Side-chain preferences of a minibinder directed at ParE

The binder covers a surface of the plasmid stabilization protein ParE formed by an N-terminal strand and neighbouring helices, where hydrophobic side chains lie among charged ones. All structures and outcomes described here come from computation rather than experiment.

The target sequence is: MSVTVDFTTEAIRDLSAIARYTDDTWGREQAFRYAELLNKRFVDIAEGRLFSKVLFPKYPHVRVCRCEHHYIFFMSPPESRKPVILGVLHERMNLLARLKDRL

The starting minibinder, of 93 residues, is: MYEEILKLLSLDQAKEYLEIVKEGKEKGLKKVSKGKEAYASFQYQVIIFADSQGVEIPEGFSASSRVLKTAEEVEKAFDEAASEVKKEIKKLQ

Co-folded model of the target and the binder:
Amino acid sequence: MSVTVDFTTEAIRDLSAIARYTDDTWGREQAFRYAELLNKRFVDIAEGRLFSKVLFPKYPHVRVCRCEHHYIFFMSPPESRKPVILGVLHERMNLLARLKDRL
Amino acid sequence: MYEEILKLLSLDQAKEYLEIVKEGKEKGLKKVSKGKEAYASFQYQVIIFADSQGVEIPEGFSASSRVLKTAEEVEKAFDEAASEVKKEIKKLQ
């Protein structure tokens, strides 16, 4: 059964950069493995079956969860049946600085 | 949207993407044989591939991820995705 996740343009760019980095650094097989881990998290988000938290109290509808070395930021609006992925940011980045322009 | 992105690929790019789909099928079959779930998001995967190749990507995407639990489900989903790539390769030859 399919689940549905929307992505912002910025989230797609984040994912593209990750795919390029993993492919360039570790090869195509490792890039596939990492993409599959991310896809599993997107399914978990859509089905509501993982812990997430509000990292920025000023933005209570923006939730975060972790996948390996990245944080996935998303919204699940009450009226929407589809979560929206806002970004996929490396854990060492300044997360709020990178997200402010997207919020 | 899958087919729209496929049309933007060159012959060599489409051939490379076909191999990526085949590898994903093999990995999905291995996962379900172990009683695990496989995941597929063909719109997301082709967009990421196209972007890595320098292909201009339309804005405002929605993608779906599919949960696949049996070998039959994995084969059907990946064979359908591969079939669309093969059609595009045939047009380009």

Each trial modifies the template, meaning the best design so far, and is compared with it. Substituted residues belong to the binder, and the partners they contact belong to the target.

1. I48A shortens Ile48 in binder helix 3, which rests against target Leu15 and Ser16. The substitution appears detrimental to predicted binding. The variant cannot be placed reliably on the target, so its contacts are unknown, but alanine may be too short to cover this patch.

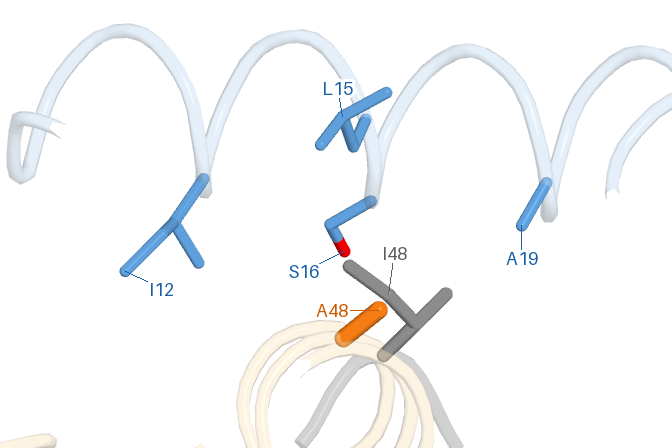
I48A is shown with target Ile12, Leu15, Ser16 and Ala19, the old side chain in gray, the new in orange and target residues in blue. The close-ups each come from a single predicted structure, whose polar contacts are dashed; only those that persist from model to model count as bonds in the text.

2. K31I/F61L replaces Lys31 in helix 2, salt-bridged to target Glu36, and Phe61 in strand 2, which grazes Phe7. The pair tends to leave modelled binding alone. Ile31 scarcely reaches Glu36, while Leu61 forms a backbone hydrogen bond with Phe7, so loss and gain may cancel.

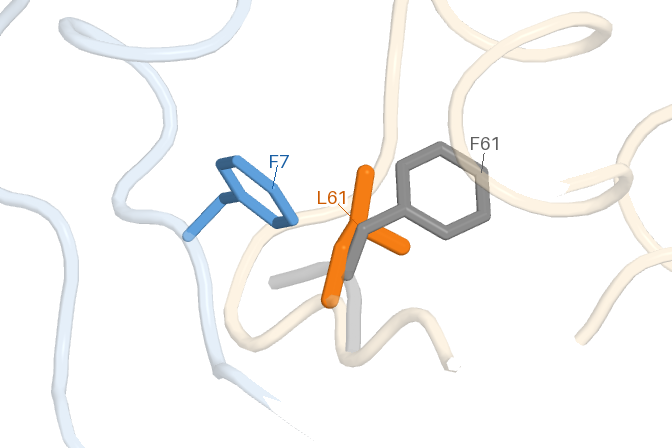
F61L is shown beside target Phe7.

3. S65I replaces Ser65 in strand 2, whose backbone hydrogen-bonds with that of target Val3. The variant is predicted to bind far more avidly and becomes the template. Ile65 keeps that bond and nestles against Val5, Asn39, Phe42 and Val43, probably filling a largely hydrophobic pocket between the target's strand and helix. Binder Tyr39 and Phe61 also gain backbone hydrogen bonds.

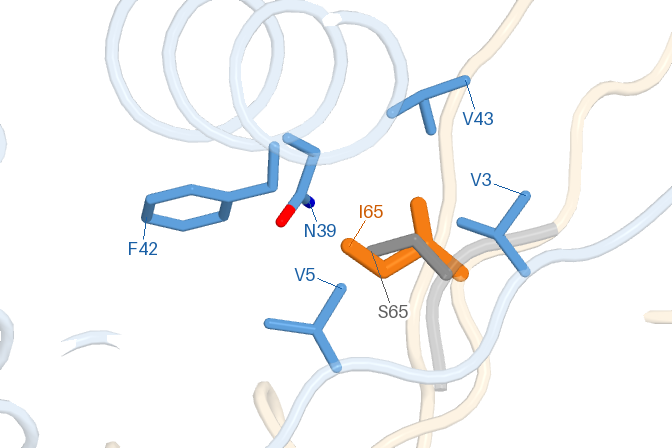
S65I is shown with target Val3, Val5, Asn39, Phe42 and Val43.

4. K27Y/F61L alters Lys27 in helix 2, lying against target Glu29 and Phe32, and Phe61, which contacts Phe7 and Ile12. The computed outlook is positive, and both substitutions enter the template. Tyr27 additionally reaches Arg33 and Glu36, Leu61 keeps the same partners, and binder Lys30 gains a salt bridge with Glu29. Broader coverage by the tyrosine ring may help, although neither substitution is tested alone.

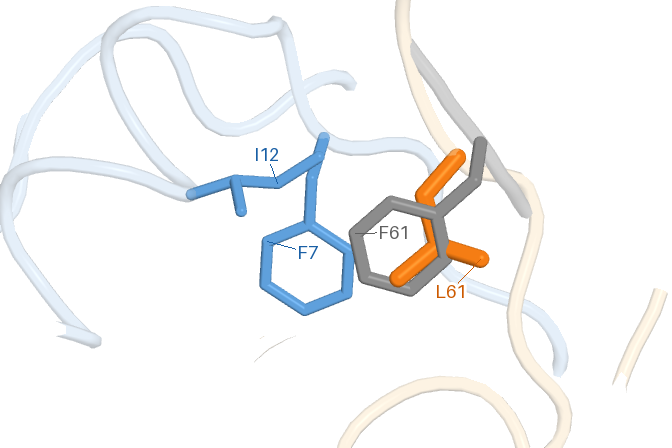
F61L is shown with target Phe7 and Ile12.

5. I65Q puts glutamine where Ile65 meets target Val5, Asn39, Phe42 and Val43. The mutant is expected to bind far less avidly than the template. No dependable binding arrangement emerges; plausibly, a polar amide is costly to bury in this mostly nonpolar pocket.

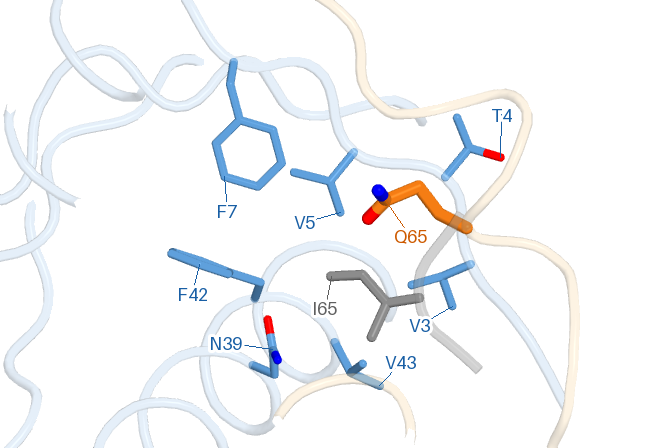
I65Q is laid onto the template's pose near target Val3, Val5, Asn39, Phe42 and Val43.

6. A63Y enlarges Ala63 in strand 2, which pairs with the backbone of target Val5 and touches Phe7. The prediction classes it as affinity-reducing. Tyr63 retains these contacts, but binder Gly60 loses its hydrogen bond to Thr9, Leu61 its packing against Phe7, and Ile65 its contact with Val5. The bulky ring probably disturbs the fit of the strand.

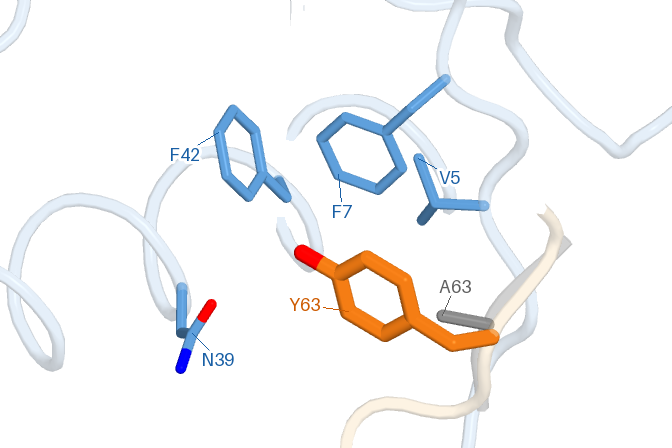
A63Y is shown with target Val5, Phe7, Asn39 and Phe42.

7. Y39L replaces Tyr39 in binder strand 1, which lies along target Glu36, Asn39, Lys40 and Val43. It appears highly detrimental to predicted binding. The binder shifts to another pose, with Leu39 against Asp23 and Arg28, suggesting that a broad aromatic ring helps hold the original arrangement.

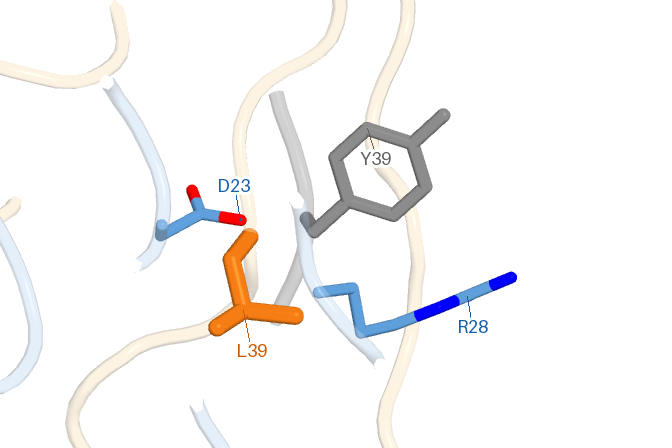
Y39L is shown with target Asp23 and Arg28, the template laid onto the new pose.

8. Consider K31M, which removes the charge that binder Lys31 offers target Glu36. It tends to leave computed binding unchanged. Met31 finds no stable partner, and binder Ile65 loses contact with Asn39. The salt bridge seems to contribute little, perhaps because water competes for these charges.

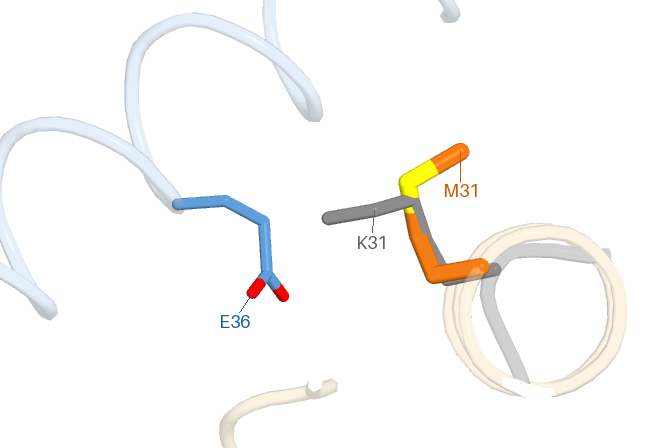
K31M is shown beside target Glu36.

9. Y44R/E59K changes Tyr44 in helix 3, set against target Phe7, Leu15 and Asn39, and loop residue Glu59, which brushes Thr9. The variant is predicted to bind far less avidly than the template. In an altered pose, Arg44 meets Ala19, Phe32 and Ala35 and hydrogen-bonds to the Ala31 backbone, while Lys59 has no lasting contact. Charge may be unwelcome beside Phe7 and Leu15, though the substitutions' effects cannot be separated.

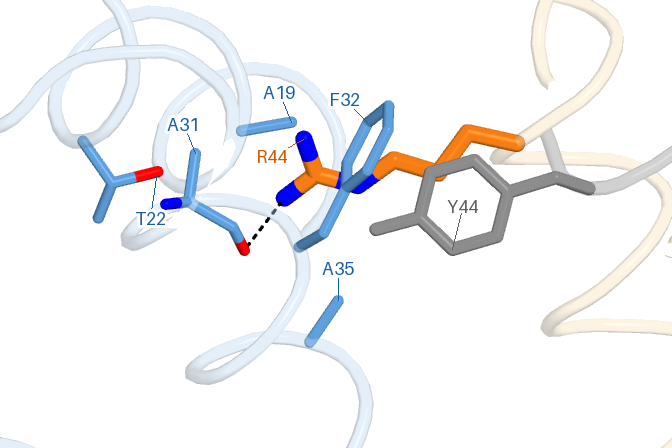
Y44R is shown with target Ala19, Ala31, Phe32 and Ala35, the template laid onto the new pose.

10. I48V trims Ile48, which now touches target Ile12, Leu15 and Ser16. The modelled outlook is neutral. Val48 gives up Ile12 and a backbone hydrogen bond to Ser16 but still covers Leu15 and Ser16, which apparently suffices.

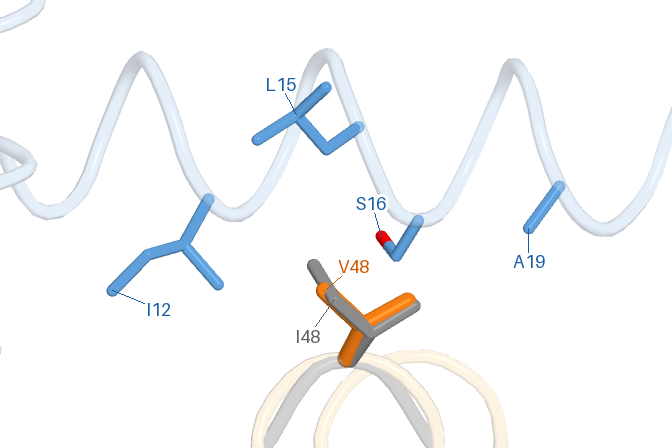
I48V is shown with target Ile12, Leu15, Ser16 and Ala19.

11. G24D/I48L replaces Gly24 in helix 2, just within reach of target Phe32, and Ile48, against Ile12, Leu15 and Ser16. By prediction, the mutant should bind less avidly than the template. The binder repositions, with Asp24 salt-bridged to Arg20 and Leu48 on Ala35 and Asn39. A carboxylate may sit poorly beside Phe32, but this trial does not isolate it.

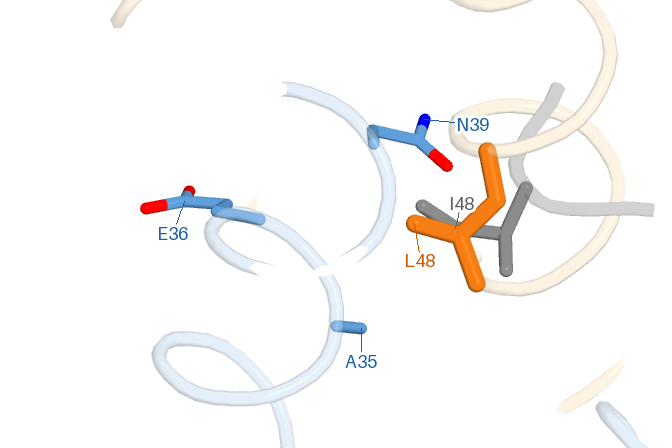
I48L is shown with target Ala35, Glu36 and Asn39, the template laid onto the new pose.

12. Y39H/I65A shrinks Tyr39, spanning target Glu36, Asn39, Lys40 and Val43, and Ile65, seated among Val5, Asn39, Phe42 and Val43. Its computed classification is strongly affinity-reducing. His39 keeps only Glu36 and Lys40, and Ala65 only the backbone bond with Val3. Binder Gly60 and Leu61 also lose contacts, although Tyr27 gains a hydrogen bond to Glu36. The combined loss of packing is the likely cause.

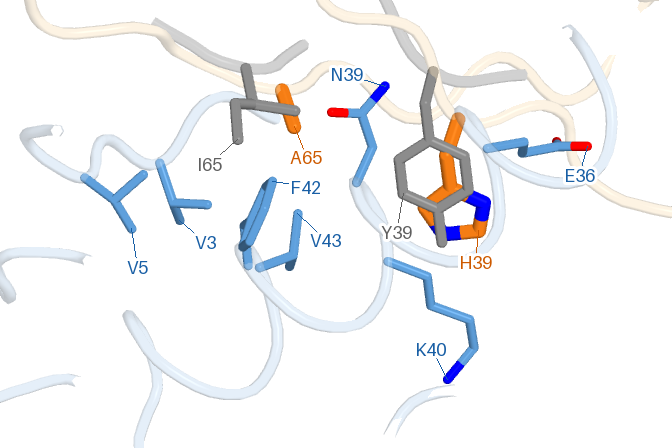
Y39H/I65A is shown with target Val3, Val5, Glu36, Asn39, Lys40, Phe42 and Val43.

13. Y44L puts leucine where Tyr44 contacts target Phe7, Leu15 and Asn39. It appears beneficial to predicted binding and joins the template. Leu44 keeps Phe7 and Leu15 and exchanges Asn39 for Phe42, so a compact, wholly nonpolar side chain may suit this cluster better. Binder Tyr39 gains a backbone hydrogen bond to target Asn39, while Leu61 stops packing against Phe7.

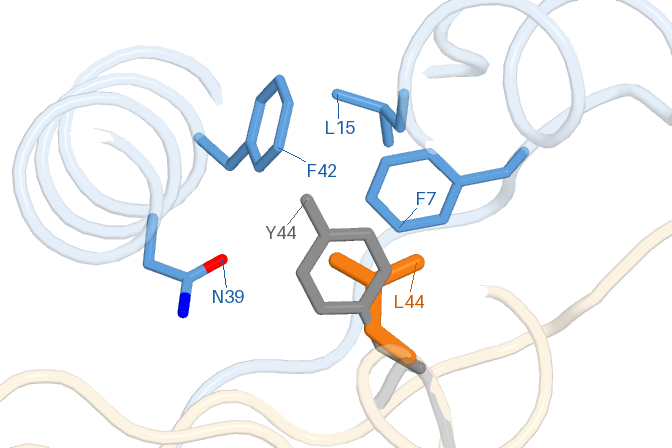
Y44L is shown with target Phe7, Leu15, Asn39 and Phe42.

14. Consider I48Q/G60F, which replaces Ile48, against target Leu15 and Ser16, and loop residue Gly60, hydrogen-bonded to Thr9. It tends to leave predicted binding as it was. Gln48 keeps the same partners and adds a backbone hydrogen bond to Ser16, Phe60 leans on Asp6 and Phe7, and binder Glu59 takes over bonding to Thr9. The new interactions may merely replace the old.

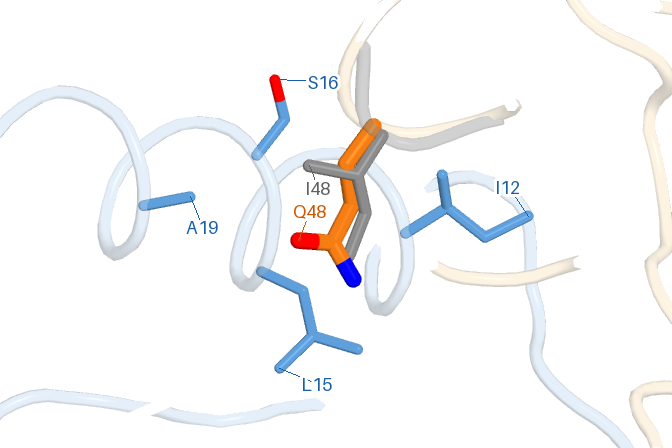
I48Q is shown with target Ile12, Leu15, Ser16 and Ala19.

15. Y39F/I48L removes the hydroxyl of Tyr39, along target Glu36, Asn39, Lys40 and Val43, and reshapes Ile48, on Leu15 and Ser16. The variant is expected to bind about as well as the template. Phe39 retains its backbone bonds and its packing with Asn39 and Lys40, Leu48 adds Ile12, and binder Leu61 again packs against Phe7. The ring at binder position 39 seems to matter more than the hydroxyl.

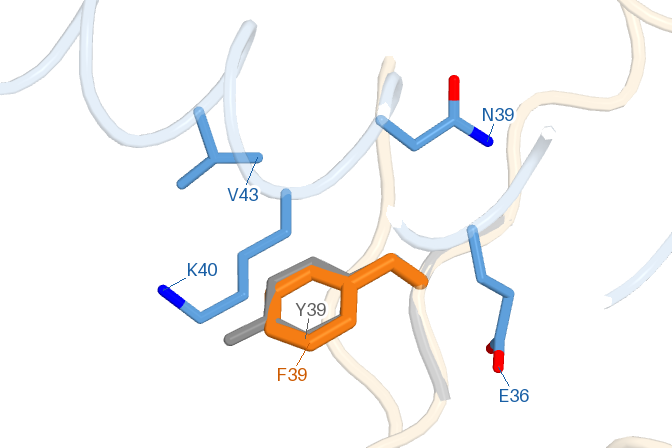
Y39F is shown with target Glu36, Asn39, Lys40 and Val43.

16. E23H replaces Glu23 in helix 2, which forms a salt bridge with target Arg28 and touches Phe32. The predicted outlook is neutral. His23 keeps only Phe32, implying that this salt bridge is also dispensable.

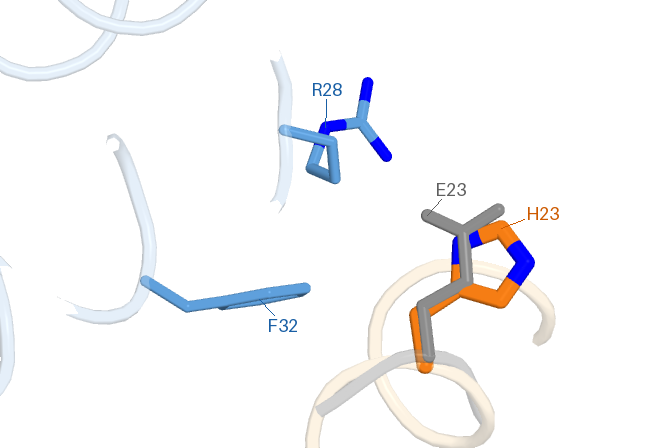
E23H is shown with target Arg28 and Phe32.

17. A38H enlarges Ala38 in strand 1, in marginal contact with target Glu36. As modelled, the mutant should bind much as the template does. His38 lies against Glu36, and both it and binder Tyr27 hydrogen-bond to that residue. These bonds may only repay the cost of displacing water.

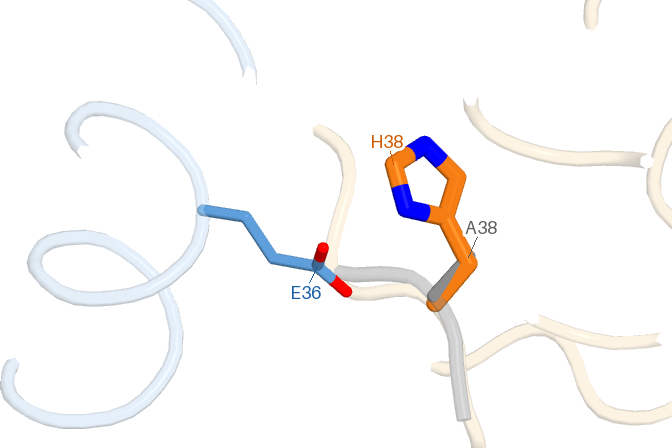
A38H is shown beside target Glu36.

The best design overall is that of trial 13, which carries K27Y/Y44L/F61L/S65I. Its interface is modelled with confidence, and it is predicted to bind far better than the starting design.

Its sequence is: MYEEILKLLSLDQAKEYLEIVKEGKEYGLKKVSKGKEAYASFQLQVIIFADSQGVEIPEGLSASIRVLKTAEEVEKAFDEAASEVKKEIKKLQ

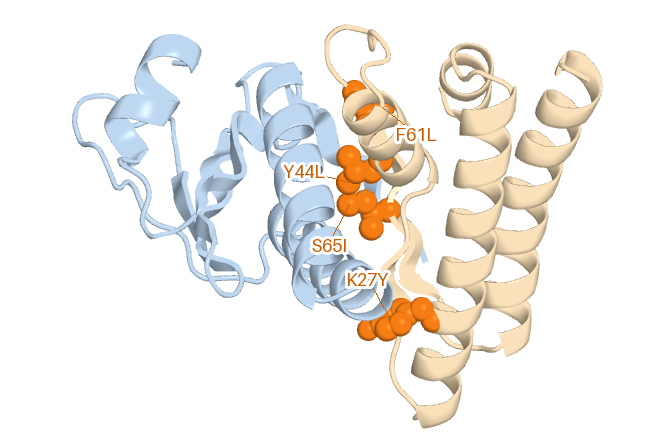
The final complex is shown with the target in pale blue, the binder in pale orange and the side chains that differ from the start as orange spheres.

Against ParE, the predictions favor backbone pairing between binder strand 2 and the target's N-terminal strand, supported by close hydrophobic packing. On the binder, this means isoleucine at 65 against target Val5, Phe42 and Val43, leucine at 44 against target Phe7, Leu15 and Phe42, and a tyrosine or phenylalanine ring at 39. Binder Tyr27 and Leu61 are favored as a pair. Position 63 is better kept small, whereas 48 accepts several side chains larger than alanine. Individual salt bridges and hydrogen bonds from positions 23, 31 and 38 make little predicted difference. The predictions argue against small or polar residues at 65, a bulky ring at 63 and loss of the ring at 39, and, less certainly because only paired substitutions test it, against charge at 24 or 44.